# Changing a minibinder against the Toprim domain of DNA topoisomerase 1

The target was the Toprim domain of DNA topoisomerase 1 from Streptomyces coelicolor.

Target sequence: RRLVIVESPAKAKTIKGYLGPGYVVEASVGHIRDLPSGAAEVPEKYTGEVRRLGVDVEHDFQPIYVVNADKKSQVKKLKDLLKESDELFLATDEDREGEAIAWHLQEVLKPKIPVKRMVFHEIT

Starting binder sequence: QPPNEFFRIYRKNAKEVLKEAKEYYGDSPEMAKKQKNAVNAMGVSIVRKHPYIMGADYKSLRLEGDKIVLKYSYNGKDYTATVDILTQEVVIQ

Co-folded model of the target and the binder:
């Protein structure tokens, strides 16, 4: 079984029609991680100025990315689907936002199966 | 993709700009702290403006009066970030 993750429900519907059986297509529904909205969302291992800023200025301004509360159910759904899958395809757009979404998905899901990028060209 | 390539270049060039600022403001511990805080404040502001900043292109960093001015591009758009060394106020446009 092959899992395909895309940015939006509309793209998921379109791609599901192209791929047919043997593929499960699911949307990430926007950004799976983001900067914390406040200190309460920052993991407790971060203290002091890093917790206050949400950015680690001493380590090349590395952002403190968190899975927002409104995305936790979607992450669980994706993790459950991933457990039943033999391959993962990341079918986000080729632009920088799509590459970032793909990266965040890999960081959150931590897949132990083969992961590949899948590109769909839209002709309008 | 290493998310910090842009910021590694930024910090390297910031060291050179701070040498110039040290000549302009003198070498006091108070002023050195303000200069370091200004560099950090600008970097934090850029991260907050672009939370998914990947593959940004560094262009230039220079001292202009009491301000440090960074030019970069991201997602096909050019940006100018400015921080006031004394107030640490950041503007990105």
């Amino acid at each position: 079984r092959r899992l395909v993750i895309v940015e939006s429900p509309a793209k998921a519907k379109t791609i599901k029609g192209y791929l047919g059986p043997g593929y499960v297509v699911e949307a990430s529904v926007g950004h799976i991680r983001d900067l914390p909205s406040g200190a309460a969302e920052v993991p407790e291992k971060y203290t002091g100025e890093v917790r206050r800023l949400g950015v680690d200025v001493e380590h090349d301004f590395q952002p403190i990315y968190v899975v927002n509360a409104d995305k936790k159910s979607q992450v669980k759904k994706l993790k459950d689907l991933l457990k039943e899958s033999d391959e993962l395809f990341l079918a986000t757009d080729e632009d920088r936002e799509g590459e970032a979404i793909a990266w965040h998905l890999q960081e959150v899901l931590k897949p132990k199966i083969p992961v590949k990028r899948m590109v769909f060209h839209e002709i309008t | 993709q290493p998310p910090n390539e842009f910021f590694r270049i930024y910090r390297k060039n910031a060291k050179e700009v701070l040498k110039e600022a040290k000549e302009y403001y003198g070498d006091s511990p108070e002023m050195a702290k303000k200069q370091k805080n200004a560099v950090n404040a600008m970097g934090v502001s850029i991260v907050r403006k672009h939370p998914y900043i990947m593959g940004a292109d560094y262009k230039s960093l220079r001292l202009e009066g009491d301000k440090i001015v960074l030019k970069y591009s991201y997602n096909g758009k050019d940006y100018t970030a400015t921080v006031d060394i004394l107030t640490q106020e950041v503007v990105i446009q």

All structures and outcomes here were computed from models of the interface, and none was measured.

## Round 1: Y10E, Y52S and G55E

With Y10E, Y52S and G55E in the binder, computed binding went down sharply. Binder Y10 had rested against target F61, and Y52 had nestled among target H31, R33, Y65, A100, I101 and H104. Losing both rings probably removed important packing, but the variant could not be placed reliably, and no single change could be blamed.

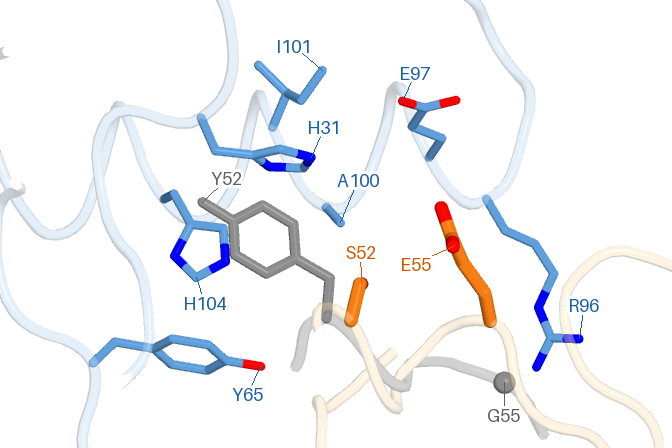
Y52S and G55E near target H31, Y65, R96 and H104, with old side chains gray, new ones orange and target residues blue. Here and below, any dashes link polar atoms that lie close in one sampled model; the text goes by what most predictions agree on, which may be fewer bonds.

## Round 2: G43A, V47F and N75D

Computed binding went down after G43A, V47F and N75D. Binder A43 gained contact with target F61, F47 traded target L35 for F61, and position 75 still only grazed target R96. Binder V44 lost its own contact with F61, suggesting that the larger side chains competed for that ring.

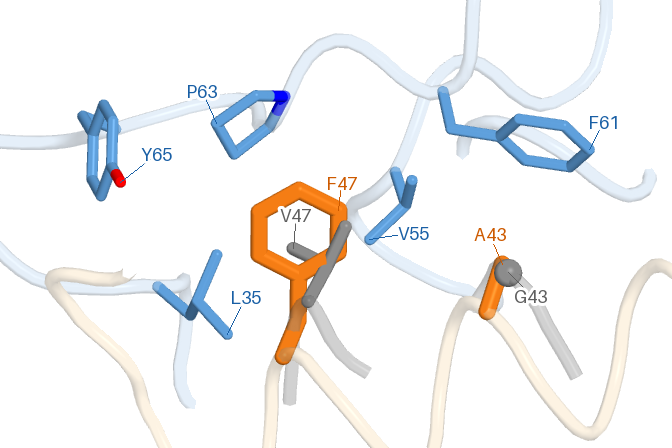
V47F and G43A beside target L35, V55, F61 and P63.

## Round 3: R8N, R48D and P51F

R8N, R48D and P51F together lowered computed binding. Binder F51 reached target H31, D34 and H104 but gave up L35, while position 8 stayed peripheral. The short aspartate at 48 lacked the arginine's hydrogen bond to the target L53 backbone, one plausible cost.

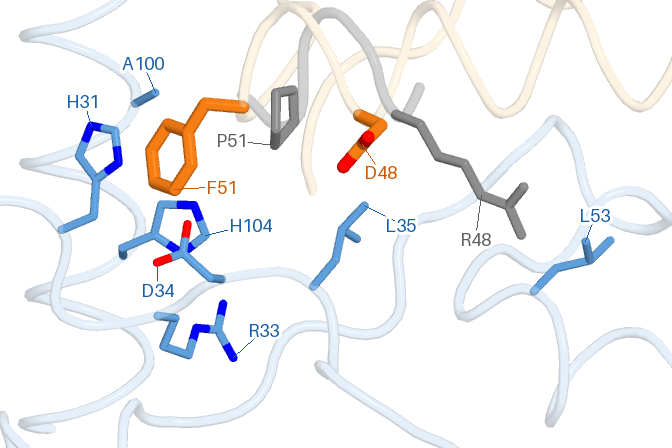
P51F and R48D with target H31, D34, L35, L53 and H104.

## Round 4: G43Y, P51W and G55Y

G43Y, P51W and G55Y sent computed binding down. Binder Y43 met target F61, W51 hydrogen-bonded to target H31, and Y55 lay against target R96 and A100. However, the binder shifted, and its Y10 and R11 lost hold of F61. The new rings seemed to make their contacts at the expense of existing ones.

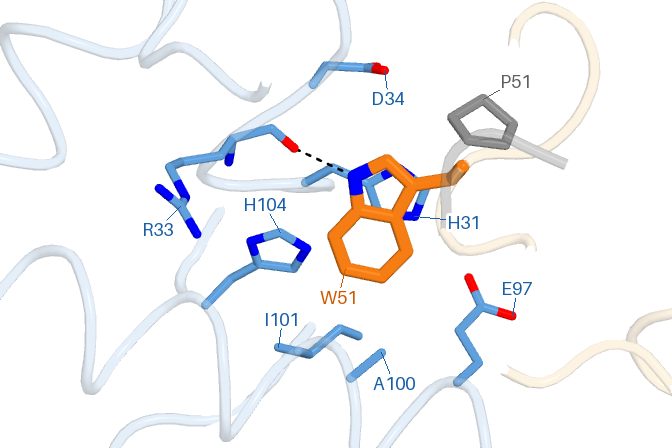
P51W among target H31, R33, D34, A100 and H104.

## Round 5: N40H, G43E and P51F

Computed binding fell steeply with N40H, G43E and P51F. Binder N40 had touched target V57, G43 had bordered target F61, and P51 had leaned on target L35. A charge beside the F61 ring may have been unfavorable, but there was no trustworthy model of the complex to check.

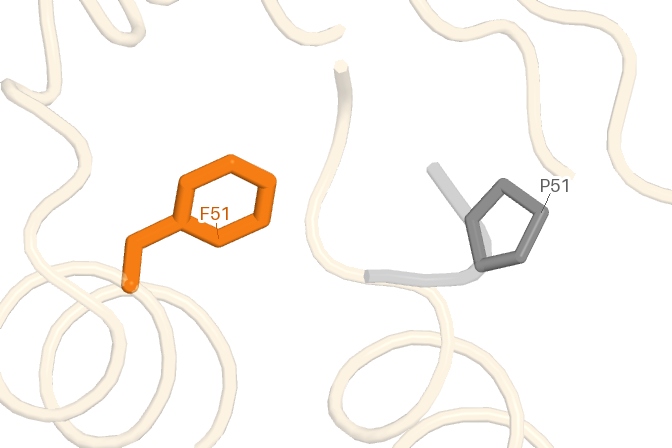
P51F, with the old binder overlaid on the new pose and no target residue near enough to draw.

## Round 6: N4K, V47I and G55V

N4K, V47I and G55V left computed binding about level, so the starting sequence remained the working design. Binder I47 kept target L35, V55 and P63 and added F61, while K4 only brushed target Q62. The binder's new valine at 55 contacted target R96 and E97, replacing a backbone hydrogen bond to R96. Gains and losses may have canceled.

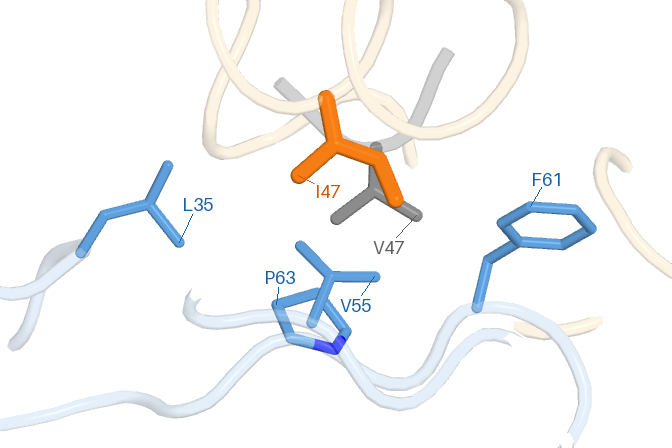
V47I against target L35, V55, F61 and P63.

## Round 7: E5D, V39I and G55L

With E5D, V39I and G55L, computed binding went up, and all three entered the working design. Binder L55 exchanged the backbone hydrogen bond for packing against target R96 and E97, whose side chains offer nonpolar carbon below their charged tips. Salt bridges appeared from binder D57 to target R96 and from binder R11 to target D60. Positions 5 and 39 made little or no contact, though leucine's contribution was not isolated.

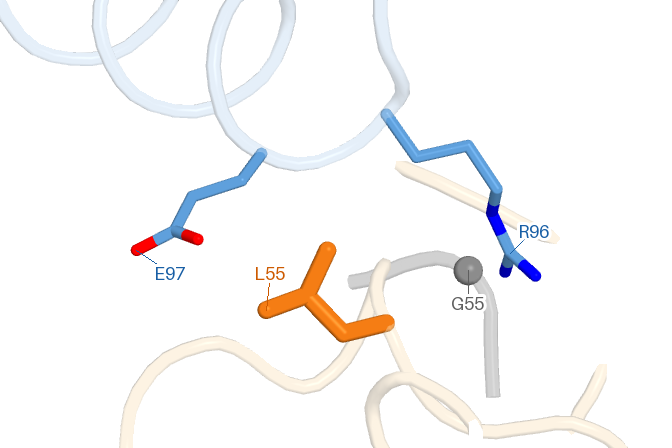
G55L beside target R96 and E97, with the old binder overlaid on the new pose.

## Round 8: V47F

V47F alone drove computed binding far down. The binder's valine had fitted against target L35, V55 and P63, whereas phenylalanine again left L35 for F61. This hydrophobic patch apparently suited a compact, branched side chain, consistent with the tolerance of isoleucine in round 6.

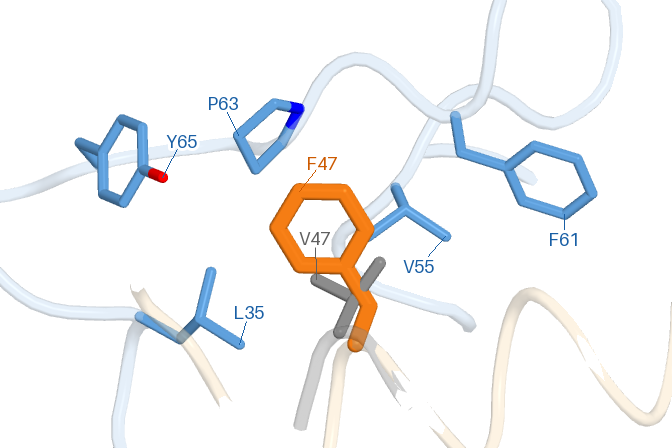
V47F among target L35, V55, F61, P63 and Y65.

## Round 9: G43Y

G43Y produced a large drop in computed binding. Where glycine had scarcely reached the target, tyrosine contacted target V55 and F61 and hydrogen-bonded to the F61 backbone. Yet binder F7 lost target D60 and F61, and binder R11 lost its salt bridge. Glycine probably left the room those contacts needed.

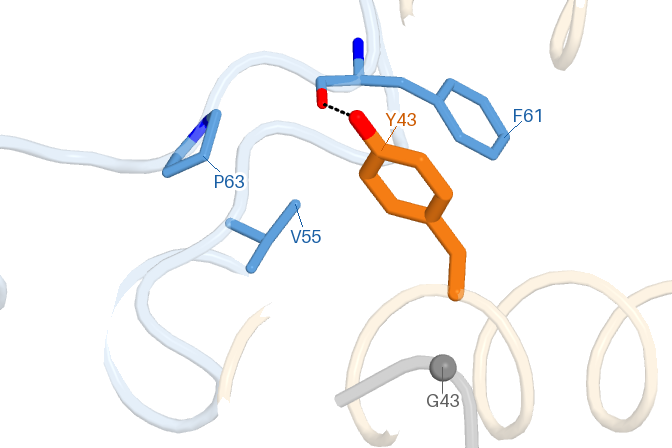
G43Y next to target V55, F61 and P63.

## Round 10: N40I

After N40I, computed binding probably went down, and the change was not kept. Both side chains lay against target V57, and a few contacts appeared elsewhere, so the contacts did not explain a decline.

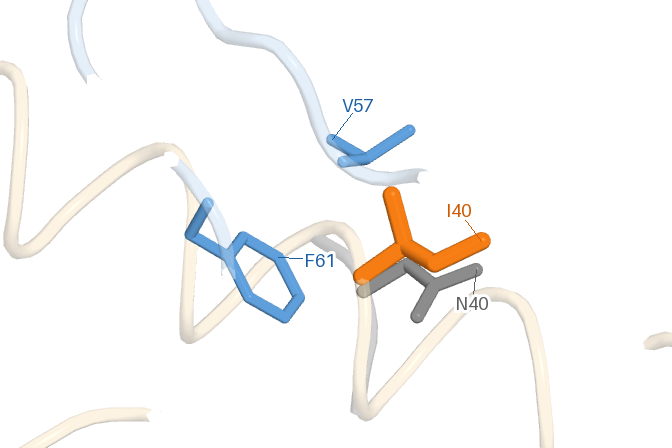
N40I near target V57 and F61.

## Round 11: I53T

I53T raised computed binding and joined the working design. Isoleucine had pressed against target P63, whereas threonine only skimmed P63 and Y65. Next door, binder Y52 recovered its contact with target Y65 and its hydrogen bond to the target R33 backbone, both lost in round 7. A modestly smaller side chain may have let the loop settle.

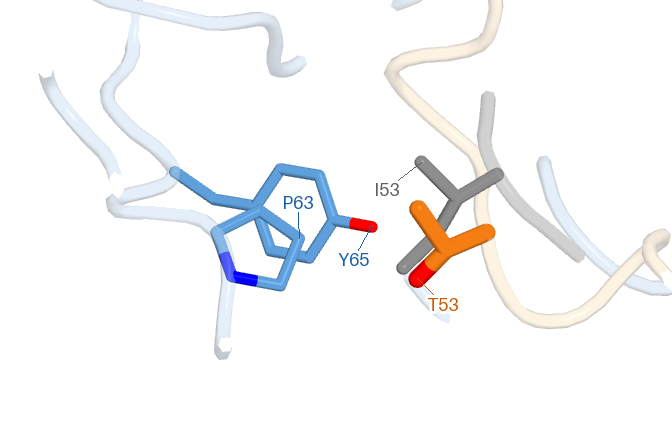
I53T beside target P63 and Y65.

## Round 12: N4G

Computed binding held steady with N4G, which was not carried forward. Binder N4 had been only marginally in touch with target R96, and glycine made no lasting contact, suggesting that this side chain contributed little.

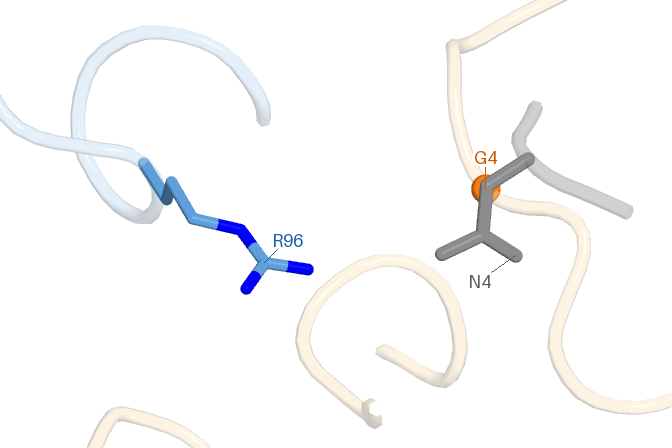
N4G near target R96.

## Round 13: R8K, E20Q and P29K

R8K, E20Q and P29K made no appreciable difference to computed binding, and the working design stood. Binder K8 just reached target D60, while positions 20 and 29 lay outside the interface before and after.

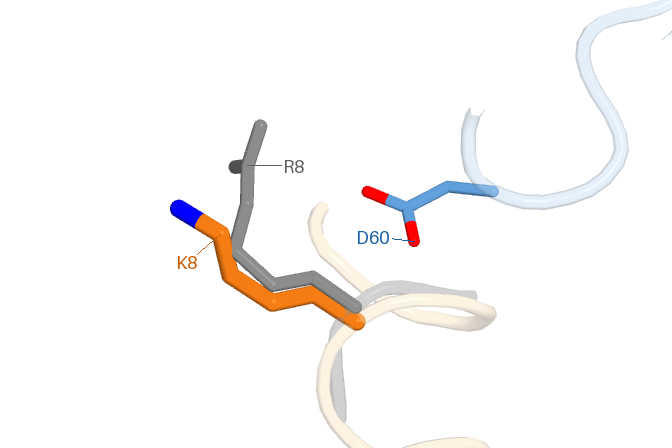
R8K near target D60.

## Round 14: R8K, L55A and A56L

With R8K, L55A and A56L, computed binding went up slightly, and all three were kept. Binder A55 retained target R96 but released E97, which gained a hydrogen bond from binder Y74. Binder Y52 added contacts with target R33 and I101, while K8 and L56 stayed at the fringe. The gain may have come from small adjustments around the loop, with no change clearly responsible.

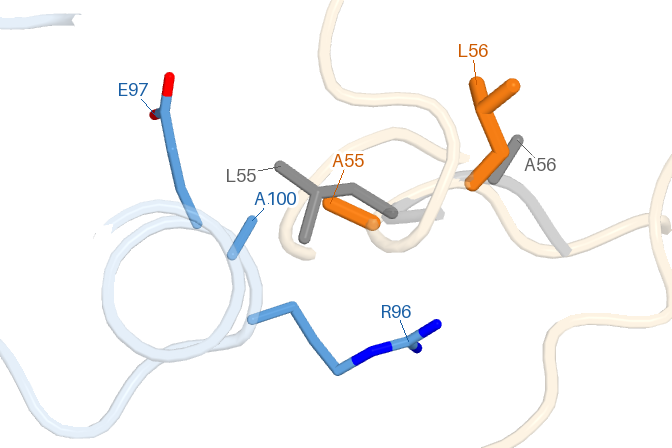
L55A and A56L with target R96, E97 and A100.

## Round 15: S45R, T53V and A55L

S45R, T53V and A55L left computed binding essentially unchanged and were set aside. Binder V53 rested on target P63 and L55 regained target E97, while R45 made no steady contact. The hydrogen bond from binder Y52 moved along the target backbone from R33 to I32, in what looked like an even exchange overall.

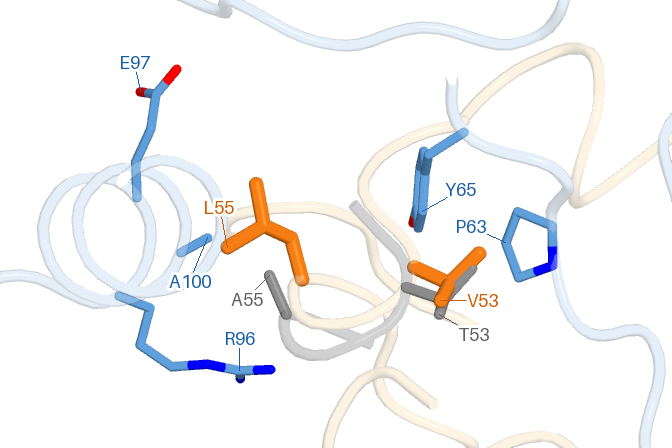
A55L and T53V with target P63, Y65, R96 and E97.

## Round 16: F7D, N40L and Y52N

Computed binding plunged with F7D, N40L and Y52N, and no dependable bound arrangement emerged. Binder F7 had covered target D60 and F61, N40 had met target V57, and Y52 had filled the site between target H31 and H104. As in round 1, replacing two rings with small polar groups likely stripped away key packing.

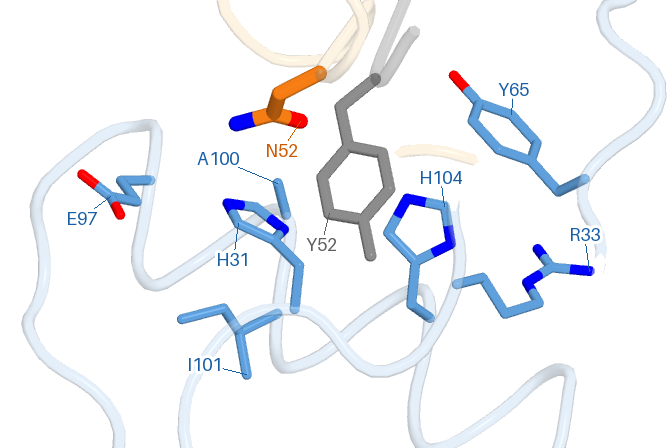
Y52N with target H31, R33, Y65, I101 and H104.

## Round 17: N4G, T53G and A55L

N4G, T53G and A55L brought computed binding down by a wide margin. Binder G4 made no steady contact, L55 regained target E97, and G53 kept only a faint touch on target Y65. Binder V44 and R48 both lost packing with target L53. Since N4G and A55L had appeared in neutral rounds, suspicion fell on T53G, which may have made the loop too flexible.

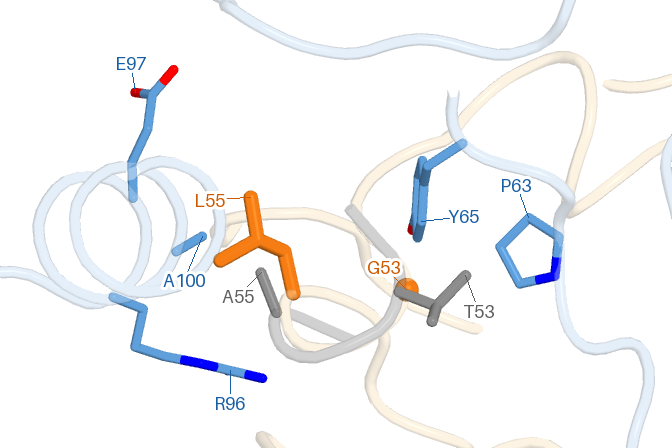
A55L and T53G with target P63, Y65, R96 and E97.

## The final design and what the target favored

The best design came from round 14. It carried E5D, R8K, V39I, I53T, G55A and A56L relative to the start, with far higher computed binding and a confidently predicted interface.

Final binder sequence: QPPNDFFKIYRKNAKEVLKEAKEYYGDSPEMAKKQKNAINAMGVSIVRKHPYTMALDYKSLRLEGDKIVLKYSYNGKDYTATVDILTQEVVIQ

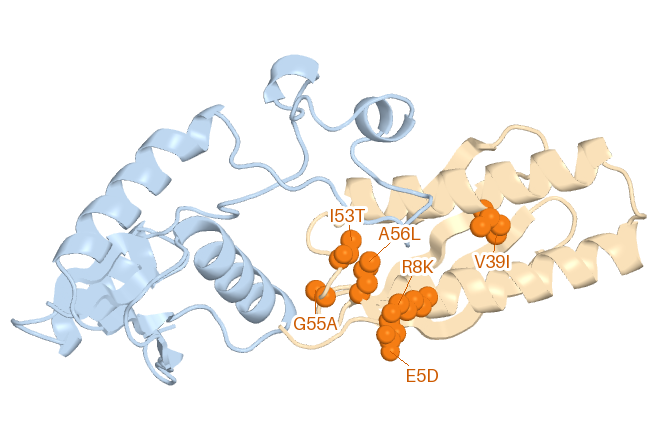
The final complex, with the target pale blue, the binder pale orange and side chains that differ from the start as orange spheres.

The predictions favored preserving the aromatic and hydrophobic core. Binder F7 and Y10 lay against target F61, a compact, branched residue at binder 47 fitted target L35, V55 and P63, and binder Y52 supplied both a ring and a hydrogen bond near target H31, R33 and H104. Around this core, the binder's long R11 and R48 reached the target backbone, while its D57, Y74 and N75 provided polar partners for target D95, R96 and E97.

Every predicted gain included a change in the loop after binder Y52, where the favored designs came to hold threonine at 53 and alanine or leucine at 55. The models argued against aromatic bulk at binder 43 and 47 and, less directly, against glycine at 53, large rings at 51 and removal of the existing aromatics. They favored changes that left neighboring contacts in place over big side chains that added their own by displacing others.